Editing a nanobody against a TfoX N-terminal domain

The target is a TfoX N-terminal domain-containing protein from Micromonosporaceae.

Target sequence: MPSRKVSTPQWEQLLAAVQDLHPEVTSGAMFGMPCAKAGGKAFMGSFDGGAVFKLDEPTRGQALSLAGSELFDPSGGRPMREWIVVGVHHQDRWITFAQAALDKVRPA

Starting nanobody, numbered sequentially along the chain: QVQLVESGGGLVQPGRSLRLSCAASGYPVSVLDMAWYRQAPGKQRELVASILVSGSTEYADSVKGRFTISRDNGKNTVYLQMNSLKPEDTAVYYCNVYYGKYWGQGTQVTVSS

Computed backbone of the complex, before any changes:
């Protein structure tokens, strides 16, 4: 497999949908991974053919419970506990996780 | 921020029907996975029905064939149609978004003769 940190068509669809709903969202990179940011803070990204979301409880637990979901571990040894990788076979749930993640990083 | 307001609860006799409404503001319901939960006295809150952005639905076994979740994008509202109500359906019903993150205040359903 090539790099696990590449953009996919499904990621691009998610990013476009989120930007249509929330024009303040910009694209960028985090640890070489394509990501979306609000106010300079990354909240989701393209990883391993799926998408990764920065989430709070209880949403984080629900995302992790989906078959094939994992804690985000871009270095292979120290998972980032707030970030959940959700595979492409659950992409119908991505827009909800994206909006939950955006709400986490938005100013109150 | 999503705000949710439930309505449509009440006291009904067994065998009757009710329709609950969950009016959302802040985001269109067309882009939210949404669910109904219920909580009876002394029990944990349990999932009743969910509707995904895709339109896919799921139901608790105890309500399959009797309850229907639906969405009206024009009214930004999710519904729970509850047919053939039983005393064991008595609970406060809550609608929810983001897999438990945002809740409404709940609406009481009481099924009693």
């Amino acid at each position: 497999m090539p790099s696990r940190k590449v953009s996919t068509p499904q990621w691009e669809q998610l990013l476009a949908a989120v930007q249509d709903l929330h024009p303040e969202v910009t694209s960028g990179a985090m640890f070489g991974m394509p990501c979306a940011k609000a106010g300079g803070k990354a909240f989701m990204g393209s990883f391993d053919g799926g998408a990764v979301f920065k989430l709070d409880e209880p949403t984080r637990g629900q995302a992790l419970s989906l078959a094939g979901s994992e804690l985000f571990d871009p270095s292979g040894g120290r998972p980032m506990r707030e970030w959940i990788v959700v595979g492409v076979h659950h992409q119908d749930r991505w827009i909800t996780f994206a909006q939950a993640a955006l709400d986490k990083v938005r100013p109150a | 921020q999503v705000q949710l307001v439930e309505s449509g609860g009440g006291l009904v006799q067994p065998g009757r029907s009710l329709r609950l409404s969950c009016a959302a503001s802040g985001y269109p319901v067309s882009v939210l996975d949404m669910a109904w939960y219920r909580q009876a006295p002394g029990k944990q809150r349990e999932l009743v029905a969910s509707i995904l952005v895709s339109g896919s639905t799921e139901y608790a076994d105890s309500v399959k064939g009797r309850f229907t979740i639906s969405r009206d994008n024009g009214k930004n509202t999710v519904y729970l149609q509850m047919n053939s109500l039983k005393p064991e359906d008595t609970a406060v019903y809550y609608c929810n978004v983001y897999y438990g993150k945002y809740w409404g205040q709940g609406t009481q359903v009481t099924v009693s003769s």

All structures and binding effects described here were computed, and none was measured.

The starting nanobody served as the first template. With D33->E and S54->D together, it became inferior by the score. Binder D33, in CDR1, had rested against target T96 and made a backbone hydrogen bond to it, while S54, in CDR2, only grazed target D92. The variant could not be placed reliably. A new negative charge near D92 may have been unwelcome, but either edit could have been responsible.

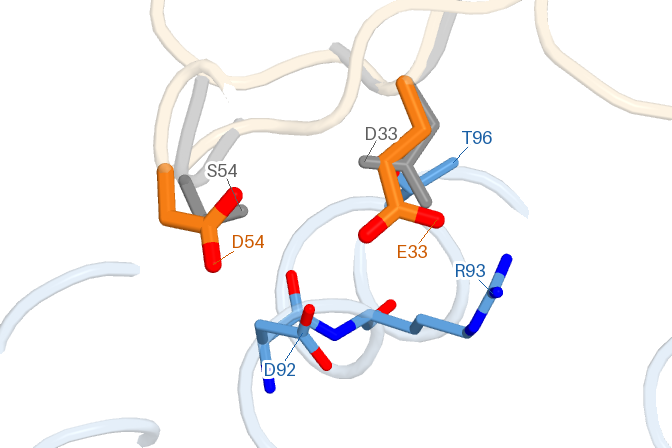
D33->E and S54->D overlaid on the earlier pose, with old side chains in gray, new ones in orange and target D92, R93 and T96 in blue. Dashes in these pictures mark polar contacts in a single prediction; the text goes by what most predictions agree on, which may be fewer bonds.

Pairing D33->R with E58->K also gave an inferior variant, whose binding mode was uncertain. Both edits reversed a negative charge, one beside target T96 and the other at a CDR2 position with no steady contact. The added positive charge might have suited nearby target R93 poorly, though the edits were not separated.

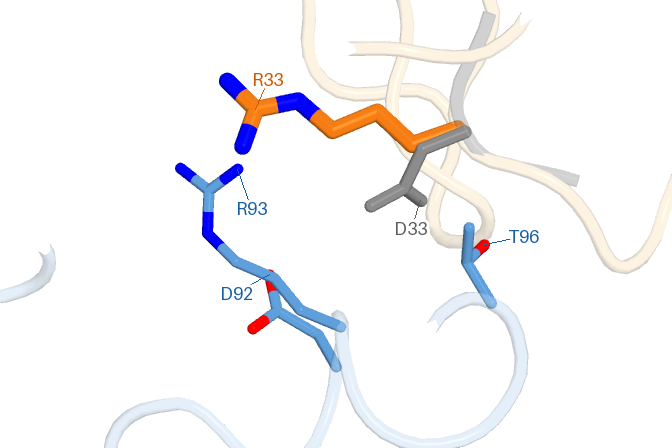
D33->R overlaid on the earlier pose, near target D92, R93 and T96.

Y99->T, in CDR3, was inferior to the template. The tyrosine had lain against target Q62, R93 and F97 and hydrogen-bonded to R93. Threonine is probably too short to span those residues, and no dependable pose emerged.

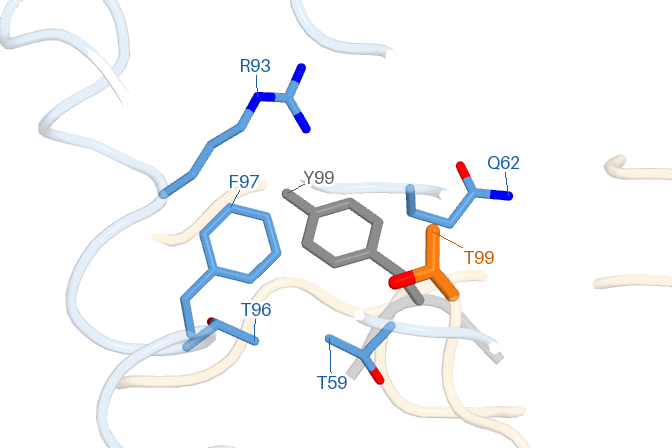
Y99->T overlaid on the earlier pose, among target T59, Q62, R93, T96 and F97.

The CDR1 edit V31->I left the score essentially unchanged. Isoleucine preserved the valine's contact with target L21 and its backbone hydrogen bond to target Q99. It also leaned on Q99, and binder Y98 gained contact with target D103. These additions brought no clear benefit, so valine stayed.

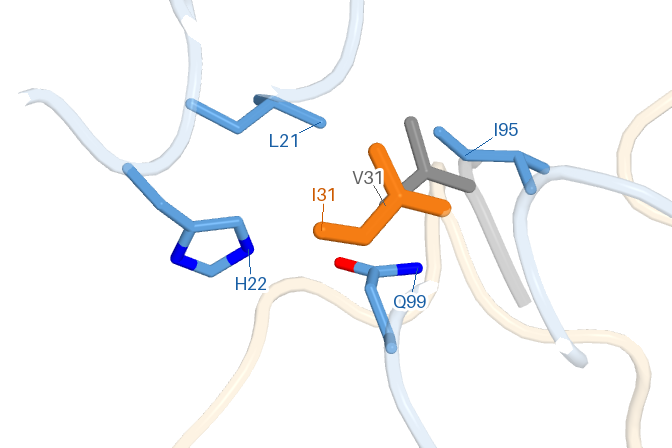
V31->I beside target L21, H22, I95 and Q99.

With G100->Y in CDR3, the variant was inferior by the score. The glycine had just brushed target P58, and the tyrosine version had no trustworthy placement. The loop may have lacked room for a ring or needed glycine's flexibility.

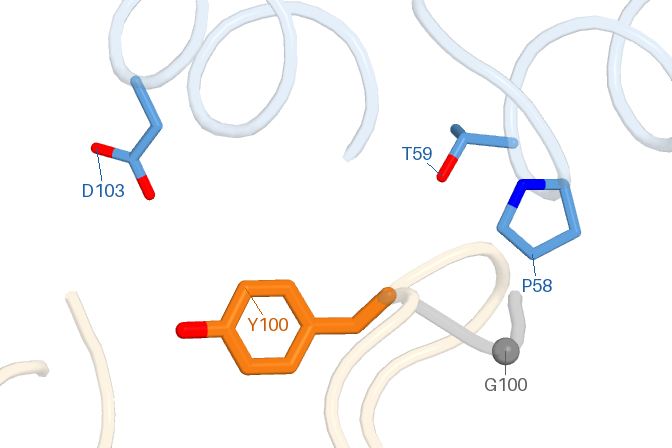
G100->Y overlaid on the earlier pose, near target P58, T59 and D103.

L32->I, in CDR1, proved superior and became the template. Leucine and isoleucine both made only slight contact with target T96 and Q99, so the contacts did not explain the gain. Branching closer to the backbone may have favored a useful loop shape.

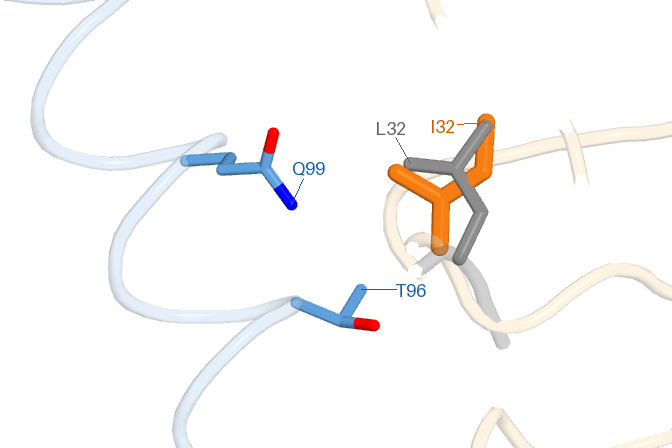
L32->I next to target T96 and Q99.

The CDR2 edit L52->F was inferior to this new template. Leucine had touched both D92 and R93 of the target, whereas phenylalanine touched only R93. An aromatic ring can lie favorably against arginine, but here that apparently did not make up for the lost contact.

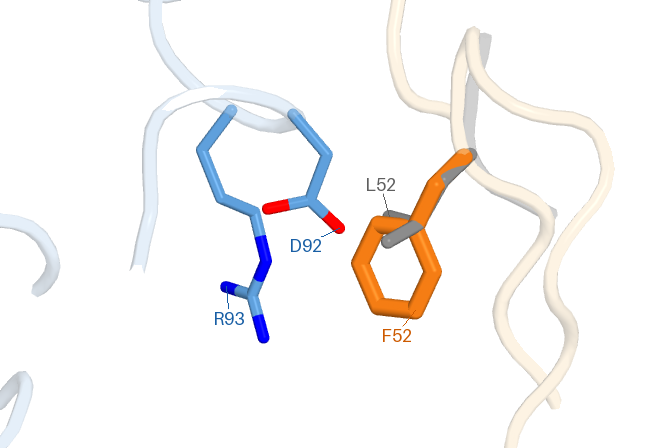
L52->F beside target D92 and R93.

Y98->N, in CDR3, made the design far inferior by the score. The tyrosine had covered T96, Q99 and A100 on a target helix while its backbone hydrogen-bonded to target T59. Small, polar asparagine offers little of that broad surface, which may be why the complex no longer had a well-defined arrangement.

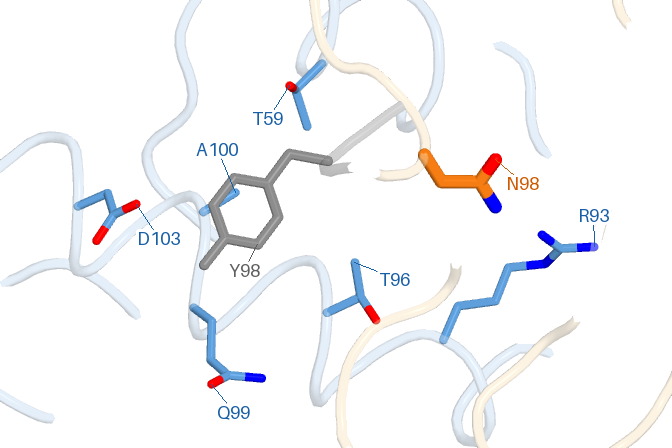
Y98->N overlaid on the earlier pose, near target T59, R93, T96, Q99, A100 and D103.

A far inferior variant came from S54->R. Serine had sat at the fringe of target D92, and although arginine could in principle pair with that aspartate, the variant's position was unresolved. Size may have mattered more than charge at this site.

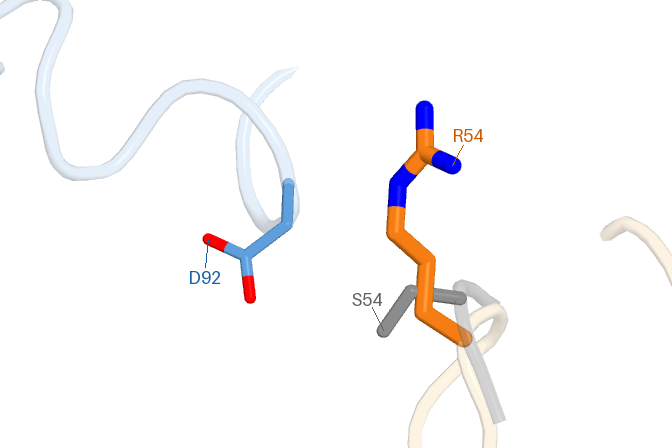
S54->R near target D92.

Y99->L likewise fell far below the template by the score. Here the tyrosine had contacted target T59, Q62, T96 and F97 and hydrogen-bonded to R93. Leucine kept the hydrophobic character but lacked the flat ring and hydroxyl, and it yielded no reliable docking arrangement.

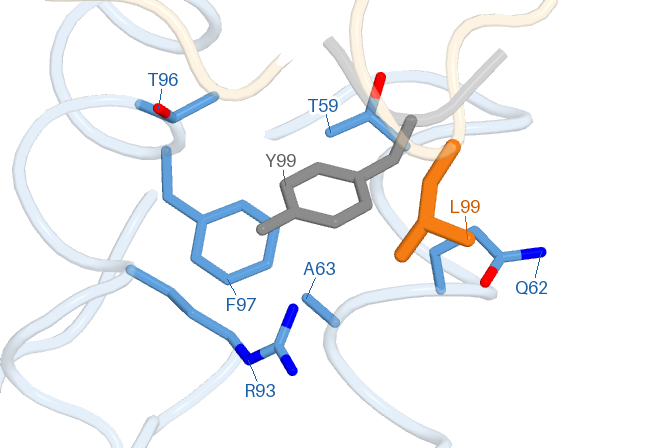
Y99->L overlaid on the earlier pose, among target T59, Q62, A63, R93, T96 and F97.

The combination of L52->F and Y98->F was far superior, and both edits entered the template. Binder F52 again touched target R93 but not D92. F98 kept the backbone hydrogen bond to target T59 and the contacts with T96, Q99 and A100, and added one with D103. Elsewhere, binder K101 formed a salt bridge with target D56 and binder Y102 settled against target D103, while the salt bridge from binder E58 to target R93 disappeared.

Because L52->F alone had been inferior on the same template, Y98->F made the difference in that background. Dropping the hydroxyl perhaps let the ring and its loop sit more snugly. Y98->F was never tried alone, so whether F52 helped it remained open.

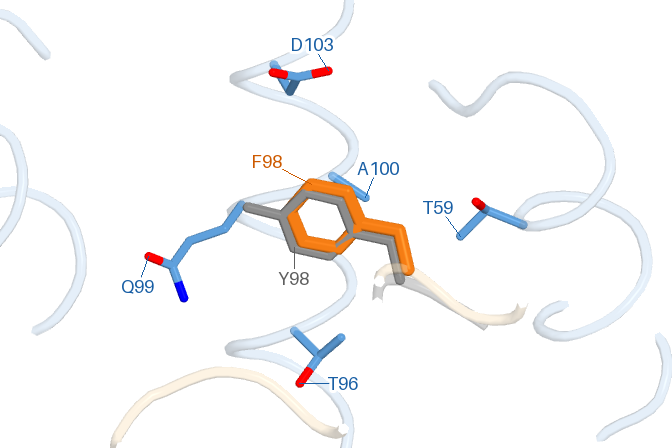
Y98->F against target T59, T96, Q99, A100 and D103.

Together, Y99->D and Y102->A were far inferior by the score. Binder Y99 had touched target Q62, T96 and F97 and hydrogen-bonded to R93, while Y102 had both leaned on and hydrogen-bonded to target D103. Removing two CDR3 rings left the pose in doubt, and the cost could not be divided between them.

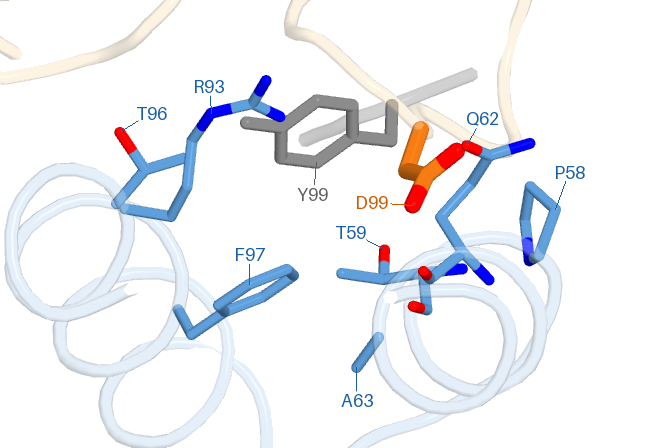
Y99->D overlaid on the earlier pose, near target P58, T59, Q62, A63, R93, T96 and F97.

I32->T produced a superior variant, which was carried forward. Where isoleucine had only skimmed target T96 and Q99, threonine made a hydrogen bond to Q99. It branches like isoleucine but carries a hydroxyl, a good partner for a glutamine amide, and the new bond plausibly accounted for the gain.

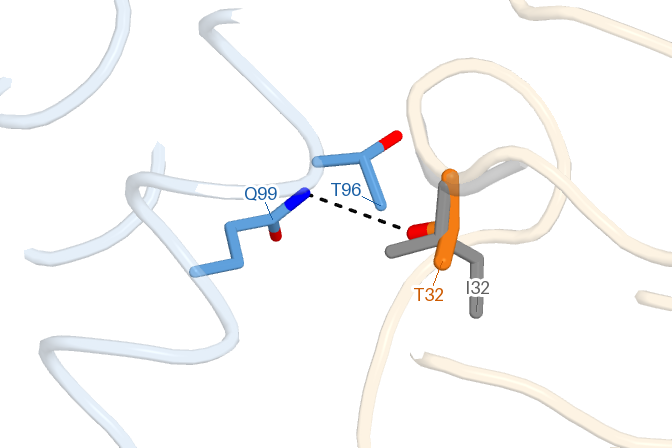
I32->T next to target T96 and Q99.

The variant carrying Y27->W and Y99->Q was far inferior. Binder Y27, in CDR1, had rested on target H22, Q99 and D103 and hydrogen-bonded to D103 and R106. Binder Y99 had lain against target Q62, T96 and F97. Tryptophan is bulkier and lacks the hydroxyl, and glutamine lacks the ring, so either might explain the absence of a settled pose.

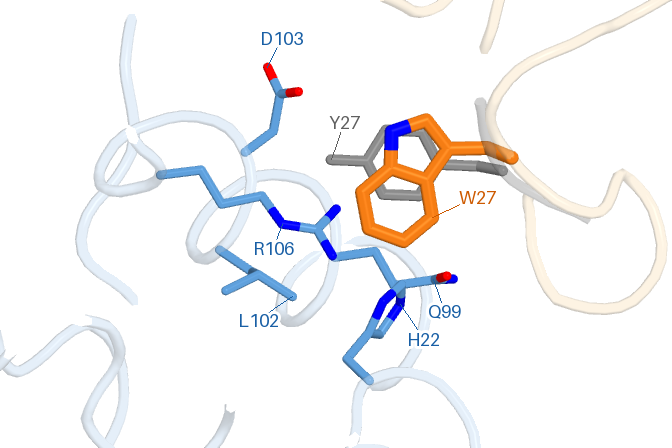
Y27->W overlaid on the earlier pose, near target H22, Q99, L102, D103 and R106.

By the score, Y27->R was far inferior too. Arginine touched and hydrogen-bonded to target Q99, but gave up the tyrosine's contacts with H22 and D103 and its hydrogen bond to R106. It instead brought a positive charge close to R106, which probably repelled it. Binder T32 also lost its hydrogen bond to target Q99.

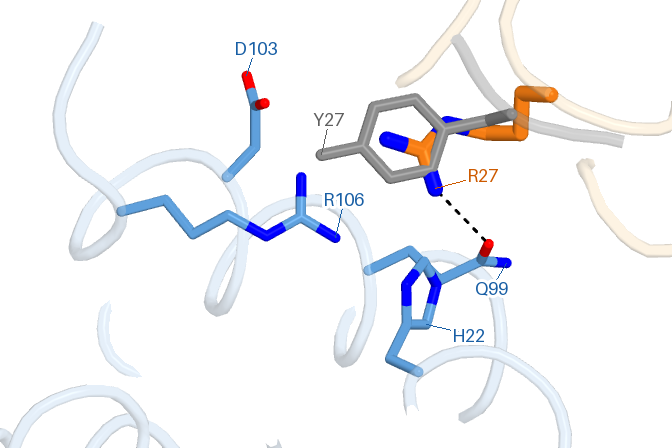
Y27->R among target H22, Q99, D103 and R106.

G100->D left the design far inferior to the template. Glycine's slight contact with target P58 gave way to an uncertain binding mode. Since tyrosine had also fared poorly here, tight space or backbone geometry seemed a likelier cause than charge alone.

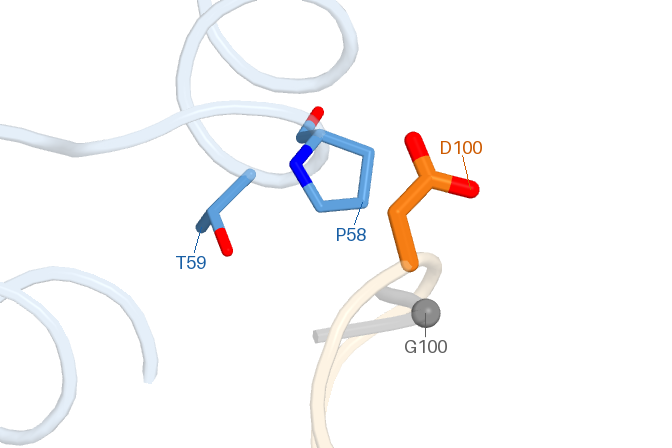
G100->D overlaid on the earlier pose, near target P58 and T59.

Combining D33->N with Y99->G gave a far inferior variant that could not be positioned with confidence. Binder D33 had rested on target T96, hydrogen-bonding through both backbone and side chain, and Y99 had covered target Q62, T96 and F97. Losing that ring could have sufficed, so the result said little about asparagine at position 33.

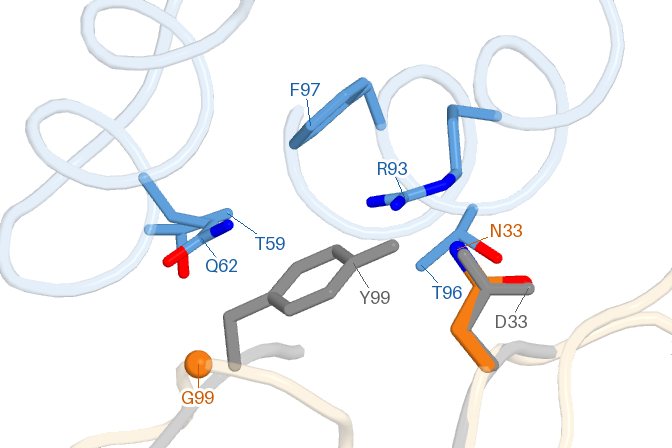
Y99->G and D33->N overlaid on the earlier pose, near target T59, Q62, R93, T96 and F97.

Tried on the current template, Y99->L was again far inferior by the score, although it now had a defined pose. Leucine retained the tyrosine's contacts with target Q62, T96 and F97, adding contact with T59 and a backbone hydrogen bond to Q62. Binder D33 gained a salt bridge with target R93. However, binder Y27 stopped resting on target Q99, and T32 lost its hydrogen bond there. The ring may have helped seat the whole nanobody, so that local gains came at the expense of CDR1.

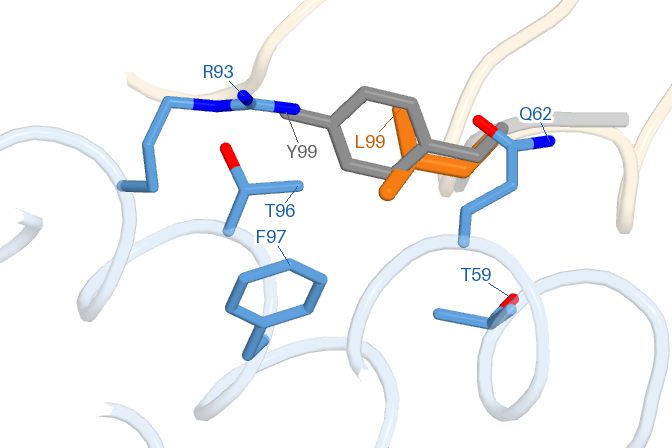
Y99->L among target T59, Q62, R93, T96 and F97.

F98->S was far inferior to the template. Phenylalanine had spread over target Q99, A100 and D103, with a backbone hydrogen bond to T59. Serine, like asparagine before it, gave no dependable pose, suggesting that the backbone bond was not enough without the ring.

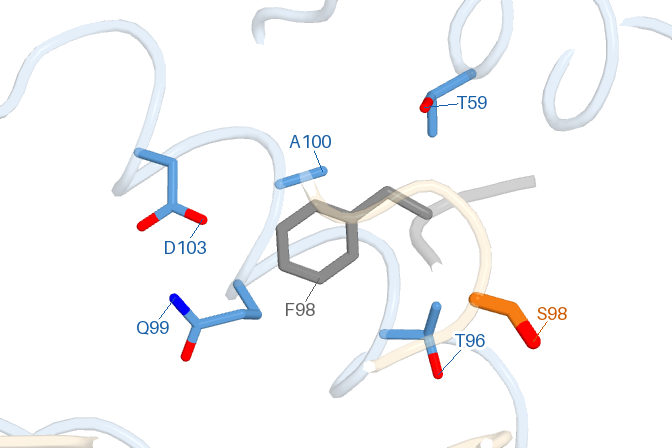
F98->S overlaid on the earlier pose, near target T59, T96, Q99, A100 and D103.

The best design carried L32->T (by way of isoleucine), L52->F and Y98->F. It was far superior to the starting nanobody by the score, and its interface was predicted with confidence.

Final sequence: QVQLVESGGGLVQPGRSLRLSCAASGYPVSVTDMAWYRQAPGKQRELVASIFVSGSTEYADSVKGRFTISRDNGKNTVYLQMNSLKPEDTAVYYCNVFYGKYWGQGTQVTVSS

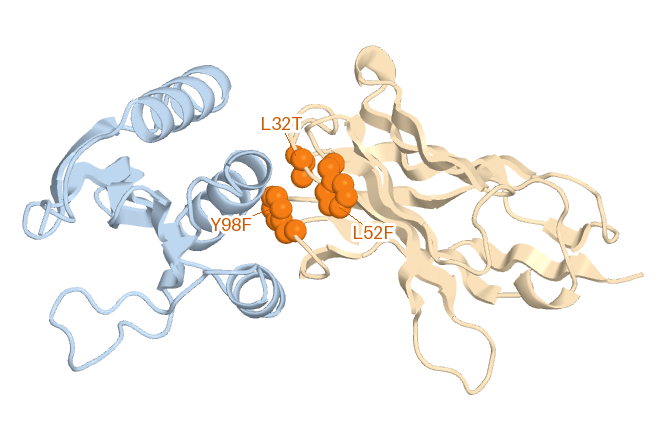
The final complex, with the target in pale blue, the binder in pale orange and side chains that differ from the start as orange spheres.

The predictions favored aromatic rings against the target helix running from D92 to K104. Binder position 98 did best as phenylalanine, covering target Q99, A100 and D103, and position 99 as tyrosine, against Q62, T96 and F97. Tyrosine at binder position 27 joined target H22, Q99, D103 and R106. Position 32 favored a small hydrogen-bonding side chain facing target Q99, while position 31 accepted valine or isoleucine against L21.

Around that core, binder D33 held target T96, F52 and V53 met R93 and I95, Y102 engaged D103, and K101 formed salt bridges with D56 and D103. These contacts were present in the best model, but none was shown to be essential alone. The predictions argued against removing the rings at binder positions 98 and 99, placing positive charge near target R106, and enlarging binder S54 or G100, however slight their contacts looked.